Target, a bacterial dihydrofolate reductase: MEIIIIAAIARNRIIGRDGKMPWHIPEELRLFKKTTMGHPLIMGRKTFESFPGPLPGRRHIVLSRNPDYMPRGGEYAASLAAALDLCEEGEKAFIIGGSQIFKQGLAVATGMILTLIHRDAEGDVTFPEFSEQEFIETGRKAYPDCSEPFTVITYRRNTARVET

Starting antibody Fv: VH: QVQLKQSGPGLVQPSQSLSITCTVSGFSLTKYSVHWVRQSPGKGLEWLGVIYKAGKTRYNTPFTSRLSINKDNSKSQVFFKMNSLQSNDTAIYYCARLGDGGGQIFAYWGQGTLVTVSA VL: DILLTQSPVILSVSPGERVSFSCRASQSIDDVVHWYQQRTNGSPRLLIKYTDELMDGIPSRFSGSGSGTDFTLSINSVESEDIADYYCQQSYANLPTFGAGTKLELK

Predicted structure:
Amino acid sequence: MEIIIIAAIARNRIIGRDGKMPWHIPEELRLFKKTTMGHPLIMGRKTFESFPGPLPGRRHIVLSRNPDYMPRGGEYAASLAAALDLCEEGEKAFIIGGSQIFKQGLAVATGMILTLIHRDAEGDVTFPEFSEQEFIETGRKAYPDCSEPFTVITYRRNTARVET
Amino acid sequence: QVQLKQSGPGLVQPSQSLSITCTVSGFSLTKYSVHWVRQSPGKGLEWLGVIYKAGKTRYNTPFTSRLSINKDNSKSQVFFKMNSLQSNDTAIYYCARLGDGGGQIFAYWGQGTLVTVSA
Amino acid sequence: DILLTQSPVILSVSPGERVSFSCRASQSIDDVVHWYQQRTNGSPRLLIKYTDELMDGIPSRFSGSGSGTDFTLSINSVESEDIADYYCQQSYANLPTFGAGTKLELK
Repeated sequence: MEIIIIAAIARNRIIGRDGKMPWHIPEELRLFKKTTMGHPLIMGRKTFESFPGPLPGRRHIVLSRNPDYMPRGGEYAASLAAALDLCEEGEKAFIIGGSQIFKQGLAVATGMILTLIHRDAEGDVTFPEFSEQEFIETGRKAYPDCSEPFTVITYRRNTARVET
Repeated sequence: QVQLKQSGPGLVQPSQSLSITCTVSGFSLTKYSVHWVRQSPGKGLEWLGVIYKAGKTRYNTPFTSRLSINKDNSKSQVFFKMNSLQSNDTAIYYCARLGDGGGQIFAYWGQGTLVTVSA
Repeated sequence: DILLTQSPVILSVSPGERVSFSCRASQSIDDVVHWYQQRTNGSPRLLIKYTDELMDGIPSRFSGSGSGTDFTLSINSVESEDIADYYCQQSYANLPTFGAGTKLELK
């Protein structure tokens, strides 16, 4: 199973402000939809509740420590491991935030798709730091002519043994 | 090669229970879910429920009180049971598996089991 | 629940003719519609996913189009092996639903 972190990150690593993304970039939203369509989305409760409704065509698996939490239009999981148990072995599972879920996801992710927004943003939530020894860039595509310029960077988890 | 084979057709008396065994090959029940869909003259194709790889189930709301799906991973078998059948439960019952690449898209189907509920 | 309405109920065509199957959704489902073929005494066979993505092994005479609420399956030159019932299915919502089908017959 592929376990993929997907996020949009400002130049100063901001991903959120008051529980919302601090930008609106329709081209990036369409790319996110295209990339994730048909695949399960794993997220924290706060991220799920920030949507006006479930995102179409994708299962929503919502992490909460509250066993009584009932995500409307989604599926409850008590842990990231339990969320992954709801996914097929032959599919991609996307970890879409927030910050705490990204931190947990970095330990198990097989890859990442990070969109870099080419400006600083104001906010109170950052994307967690990750090791470039653990994740190797495999691709990069710039989108300079959109509402705001952005670059999509693809990573794979490094499974090669380190030579001495 | 992915295959799903179902136990044969059945005649069921009203208020009795239906049991169907789906035997799978070419994939592991520890890695893939199995779905159930029926096809009836009155309602056409209708999704009934799923058993996930770890054994958790989800049922279509009208069937929650009378549907039970279980499995034996070591035997590669999924067991479908539905209680309290009535004449409008006459249908072809299918087990199915999702395709690779995500989404609730049914790429692999069993041969179907015709179930007739006598009047 | 999302209702899928297929029309017509029956299509009768001659071999070699172009045929189109209509599927209308009760709400916008973007492009999240899939098409199945079912021959007599057979199980459903997935033809197309996501409106226009042809599955491996499906002849190129099959195609799909549409968006939003209106979707079309087309066969550009009908062959005798295409005699079947055709169903659309949505997975836009968590509960998958199917249309009632269109029967294709040859004159």

The site centred on an acidic stretch of the target, running from the helical residues D85 and L86 into a loop carrying E88, E89, G90 and E91. Beside it lay target R59 in a loop, E75 in a strand and K33 in a helix. In the starting design, the heavy-chain CDRs covered the acidic stretch and reached target G38, H39, R59 and E75, while the light chain met target K33, M37, P56 and G57. Residues are numbered sequentially along each chain, not by an antibody scheme.

All structures, and all verdicts on whether binding rose, fell or held, came from computation rather than measurement. Each step was made on the baseline, the best design up to that point, and compared with it.

The first step was heavy L98R in CDR-H3, where the leucine had rested against target E88. Predicted binding was improved, and the variant became the baseline. The arginine lay along target E88 and E91 and formed salt bridges with both. Heavy G101 also gained a backbone hydrogen bond with target G90, and heavy S33 made closer contact with E88. A positive group probably suited these carboxylates better than a hydrocarbon side chain had.

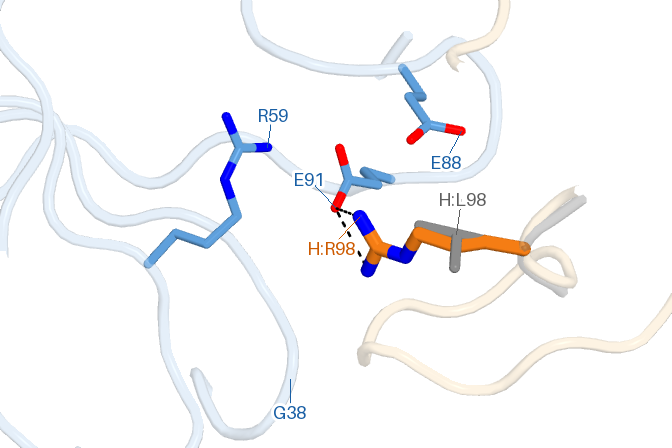
Heavy L98R with target G38, R59, E88 and E91, showing the old side chain in gray, the new one in orange and target residues in blue. Throughout, dashed lines are the polar contacts of just the one model drawn; the text follows the consensus of the predictions, so the two can differ.

Light D30F replaced a CDR-L1 aspartate that formed a salt bridge with target K33. Predicted binding was greatly reduced, and the aspartate was kept. The variant could not be placed reliably on the target, so its contacts were unknown. Loss of the charge pair was a plausible cause, although the bulk of the ring may also have mattered.

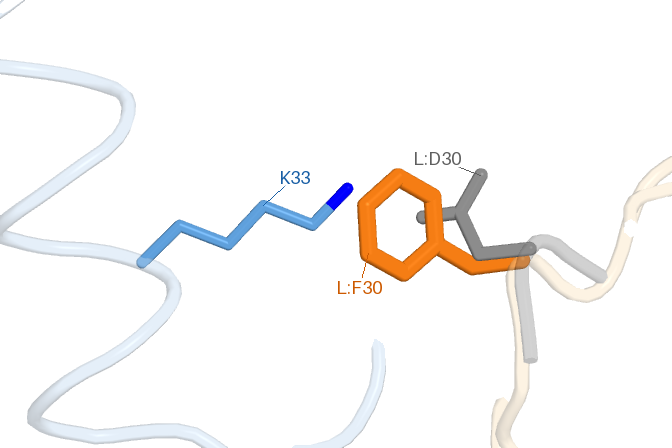
Light D30F, overlaid on the baseline pose, with target K33.

In CDR-H3, heavy D100N removed the charge from a residue lying against target G90. This left predicted binding essentially unchanged and was not adopted. The asparagine only grazed G90, and heavy S33 lost its close fit against target E88. The negative charge at this position appeared to contribute little.

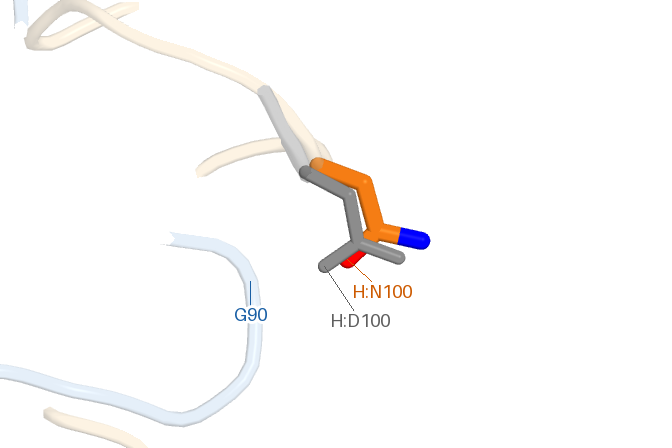
Heavy D100N with target G90.

Heavy A54G took the methyl group from a CDR-H2 alanine that touched target D85. The substitution improved predicted binding and was carried forward. The glycine formed a backbone-to-backbone hydrogen bond with D85, although heavy S33 again fitted less closely against target E88. Having no side chain may have let the loop approach the target's main chain or adopt a more suitable turn.

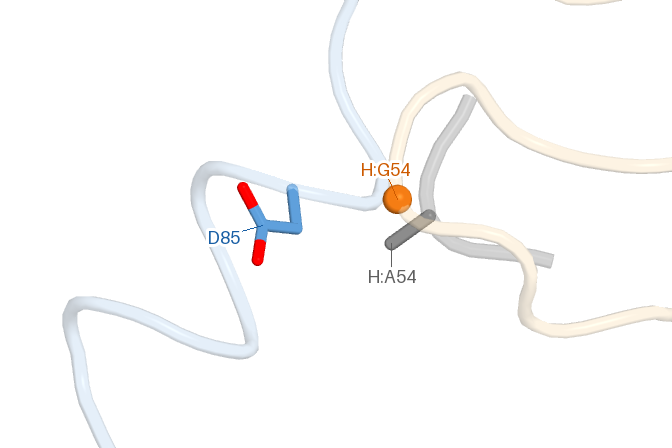
Heavy A54G with target D85.

The next step, heavy Q104W, changed a CDR-H3 glutamine that made only marginal contact with target R59. Predicted binding was improved, and the tryptophan joined the baseline. Its ring lay against R59, while the contacts of heavy K31 with target E89 and of heavy D100 with target G90 loosened. Aromatic faces pair well with arginine through stacking and cation–π attraction, which probably outweighed those losses.

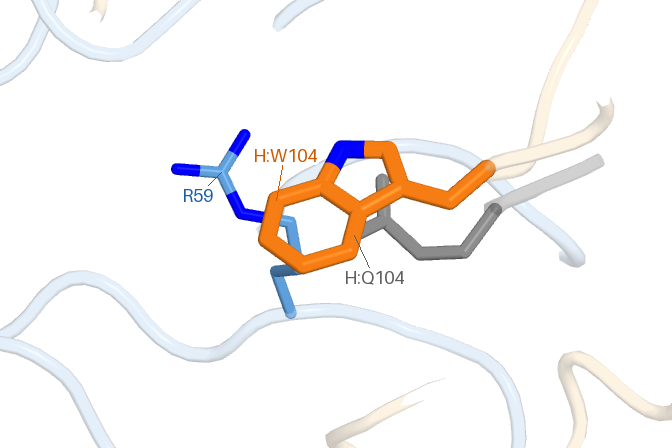
Heavy Q104W with target R59.

Heavy K53R altered a CDR-H2 lysine that hydrogen-bonded to the backbone of target L84 and C87 and lay against D85 and C87. There was no appreciable change in predicted binding, so the lysine stayed. The arginine preserved the backbone bonds and added a salt bridge with D85, but gave up the close contact with C87. Either basic residue seemed able to serve here, and a new salt bridge did not guarantee a gain.

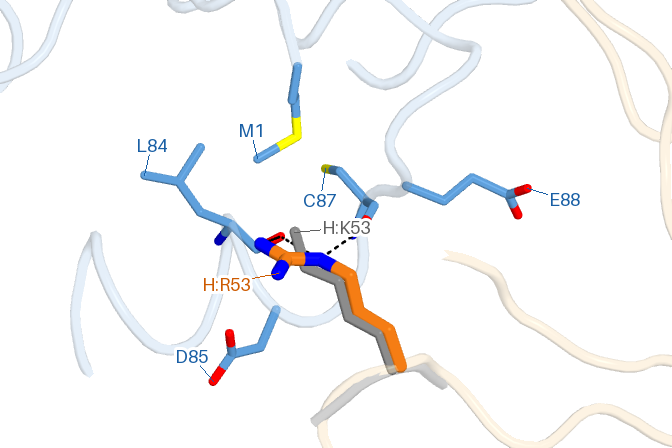
Heavy K53R with target M1, L84, D85, C87 and E88.

Heavy S33T added a methyl group to a CDR-H1 serine that hydrogen-bonded to target E88 through both backbone and side chain. Predicted binding was sharply reduced, and the variant was discarded. The threonine kept the side-chain bond but lost the backbone one. Heavy G101 also lost its bond with target G90, and heavy Y52 its bond with target R59, although heavy K31 and Y32 gained contact with the acidic loop. The branched side chain probably crowded a tight position and shifted its neighbours.

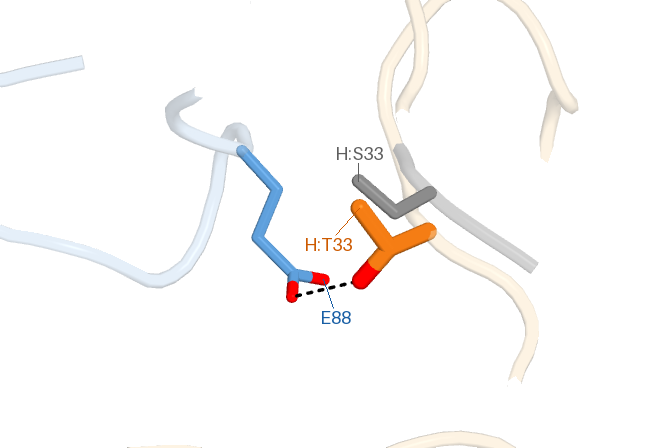
Heavy S33T with target E88.

Heavy G101I placed a side chain on the CDR-H3 glycine whose backbone bonded to that of target G90. A large reduction in predicted binding followed, and the glycine was retained. No dependable model of the complex emerged. Isoleucine may have been incompatible with the close approach or the loop shape that glycine allowed.

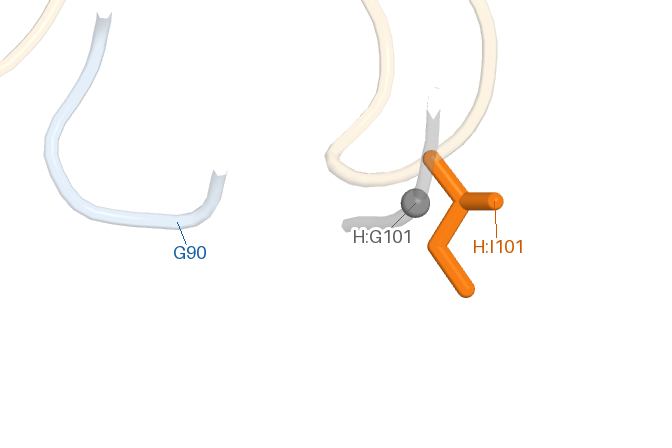
Heavy G101I with target G90.

In CDR-H2, heavy Y52R replaced a tyrosine that hydrogen-bonded to target R59 and E75 and rested against R59 and L86. Predicted binding was strongly reduced, and the baseline stood. The arginine reproduced none of these interactions and brought its positive charge close to that of R59. Heavy K56 also lost a bond to the backbone of target Y76, and heavy R58 its close contact with target E75. Small gains at heavy K31 and light V32 did not compensate. Repulsion and the missing ring probably both contributed.

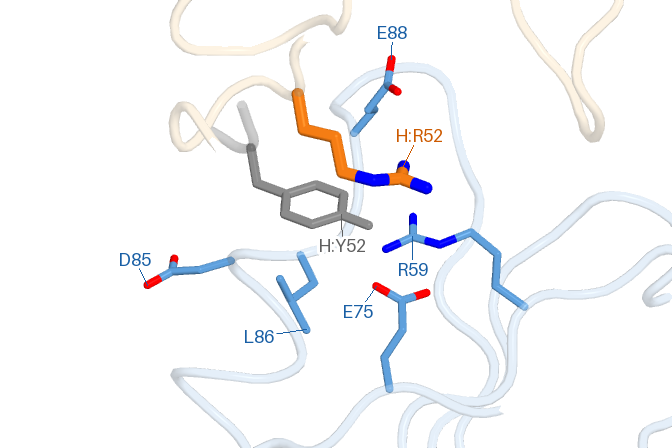
Heavy Y52R with target R59, E75, D85, L86 and E88.

Heavy D100E lengthened the CDR-H3 aspartate, which by then only brushed target G90. Predicted binding remained about the same, and the substitution was not kept. The glutamate was equally peripheral, suggesting that its extra reach found no partner.

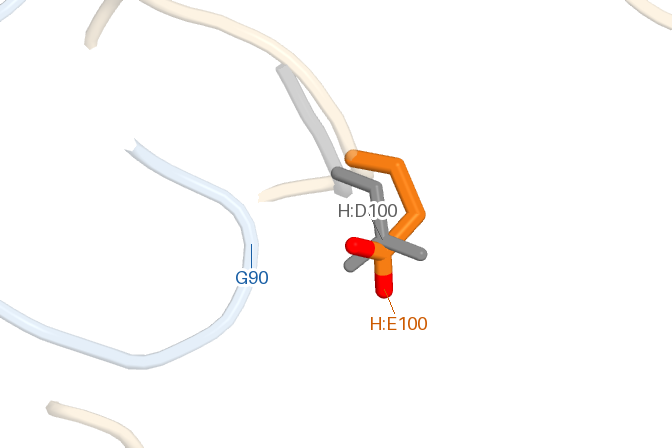
Heavy D100E with target G90.

Heavy S33Q revisited the serine that hydrogen-bonded to target E88. It reduced predicted binding by a wide margin and was dropped. The glutamine kept the backbone bond and lay against E88, but the side-chain bond disappeared, as did the bond between heavy G101 and target G90. New contacts elsewhere, including a bond from light N94 to the backbone of target G73, did not offset this. Both larger replacements had disturbed the hydrogen bonding to E88 and G90, which suggested that only a small side chain fitted.

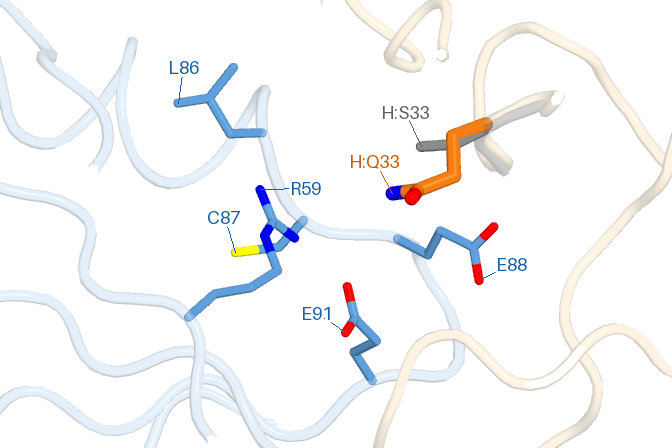
Heavy S33Q with target R59, L86, C87, E88 and E91.

Heavy G101T put a small polar residue in place of the glycine bonded to target G90. Predicted binding was greatly reduced, and the baseline did not change. The threonine made no consistent contact with the target, and heavy Y52 lost its hydrogen bond to target R59, though heavy K31 and S33 sat closer to the acidic loop. The similar outcomes for threonine and isoleucine pointed to size or backbone shape rather than polarity. Both are β-branched, however, and unbranched residues were not tried.

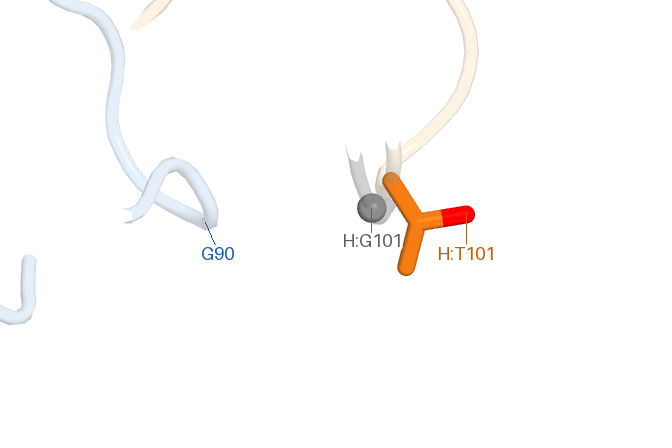
Heavy G101T with target G90.

Heavy Y32W enlarged a CDR-H1 ring that rested against target E89. With predicted binding effectively unchanged, the tyrosine stayed. The tryptophan made the same contact, while heavy K53 gained contact with target E88 and heavy R98 bonded to the backbone of E89. Why these additions brought no benefit was not evident from the contacts.

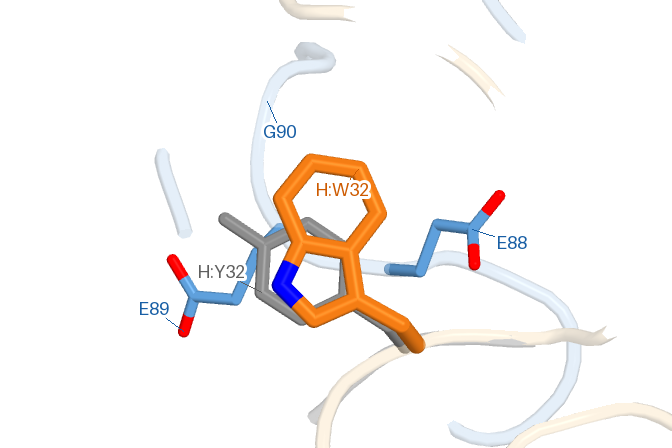
Heavy Y32W with target E88, E89 and G90.

Heavy Y32R exchanged the same tyrosine, still lying against target E89, for a basic residue. This improved predicted binding and gave a new baseline. The arginine kept the contact, formed salt bridges with target E88 and E89, and hydrogen-bonded to the E89 backbone. Heavy K31 also regained its close fit against E89. Since a larger ring had made no difference, charge pairing and hydrogen bonding were the likelier sources of the gain.

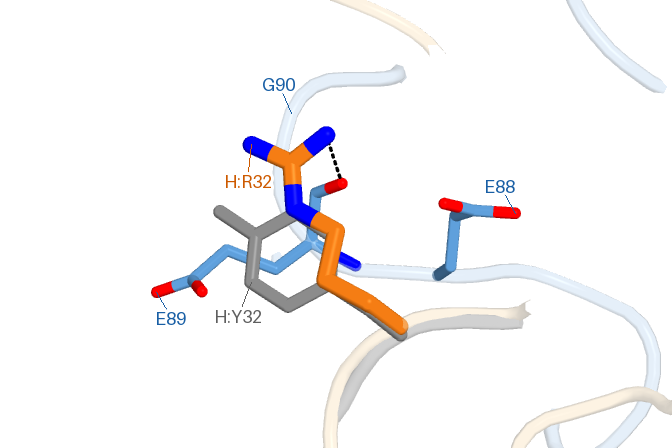
Heavy Y32R with target E88, E89 and G90.

Heavy D100R reversed the charge of the aspartate in glancing contact with target G90. Predicted binding was markedly reduced, and the aspartate was retained. The arginine still only skimmed G90, and heavy R32 lost its salt bridge with target E89. As asparagine and glutamate had been tolerated, an acid did not appear essential. More likely, an added long, positive side chain unsettled the arginine already engaging the loop.

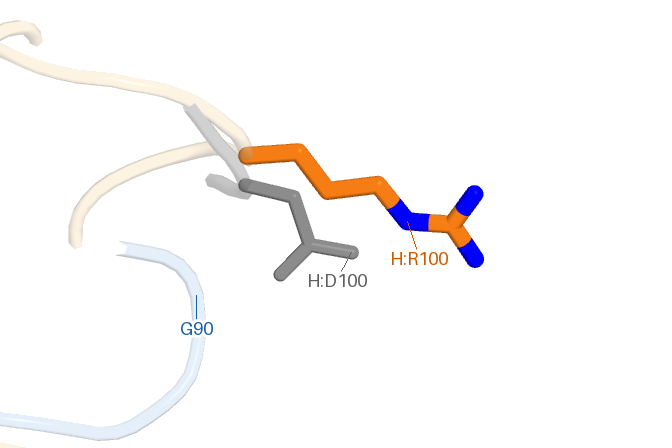
Heavy D100R with target G90.

The best design carried heavy Y32R/A54G/L98R/Q104W and the original light chain. Its predicted binding was greatly improved over the start, and its interface was modelled with confidence, although the G54 bond to target D85 was no longer among its contacts.

Final design: VH: QVQLKQSGPGLVQPSQSLSITCTVSGFSLTKRSVHWVRQSPGKGLEWLGVIYKGGKTRYNTPFTSRLSINKDNSKSQVFFKMNSLQSNDTAIYYCARRGDGGGWIFAYWGQGTLVTVSA VL: DILLTQSPVILSVSPGERVSFSCRASQSIDDVVHWYQQRTNGSPRLLIKYTDELMDGIPSRFSGSGSGTDFTLSINSVESEDIADYYCQQSYANLPTFGAGTKLELK

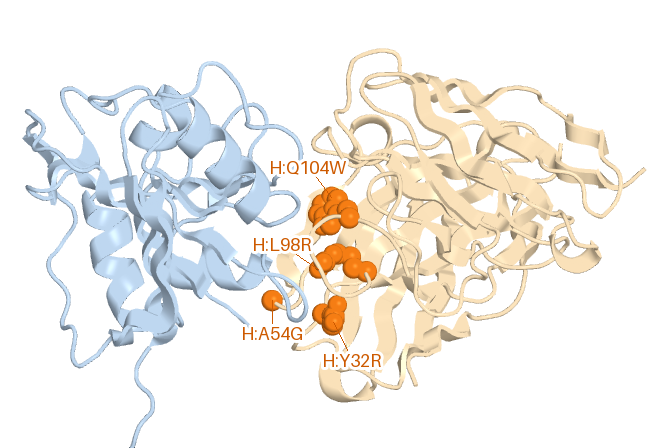
The final complex, with the target in pale blue, the binder in pale orange and the side chains that differ from the start as orange spheres.

Overall, the predictions favoured arginines at heavy 32 and 98, where they paired directly with target E88, E89 and E91, and either lysine or arginine at heavy 53 beside target D85. Around target R59 they favoured aromatic residues, with tyrosine at heavy 52 and tryptophan at heavy 104. Close approach to the acidic stretch was best served by small residues: serine at heavy 33 and glycine at heavy 54 and 101. Aspartate was preferred to phenylalanine at light 30, opposite target K33, while heavy 100 accepted aspartate, glutamate or asparagine. The predictions argued against added bulk at heavy 33 and 101, and against positive charge without an acidic partner, whether next to target R59 at heavy 52 or at the edge of the acidic loop at heavy 100.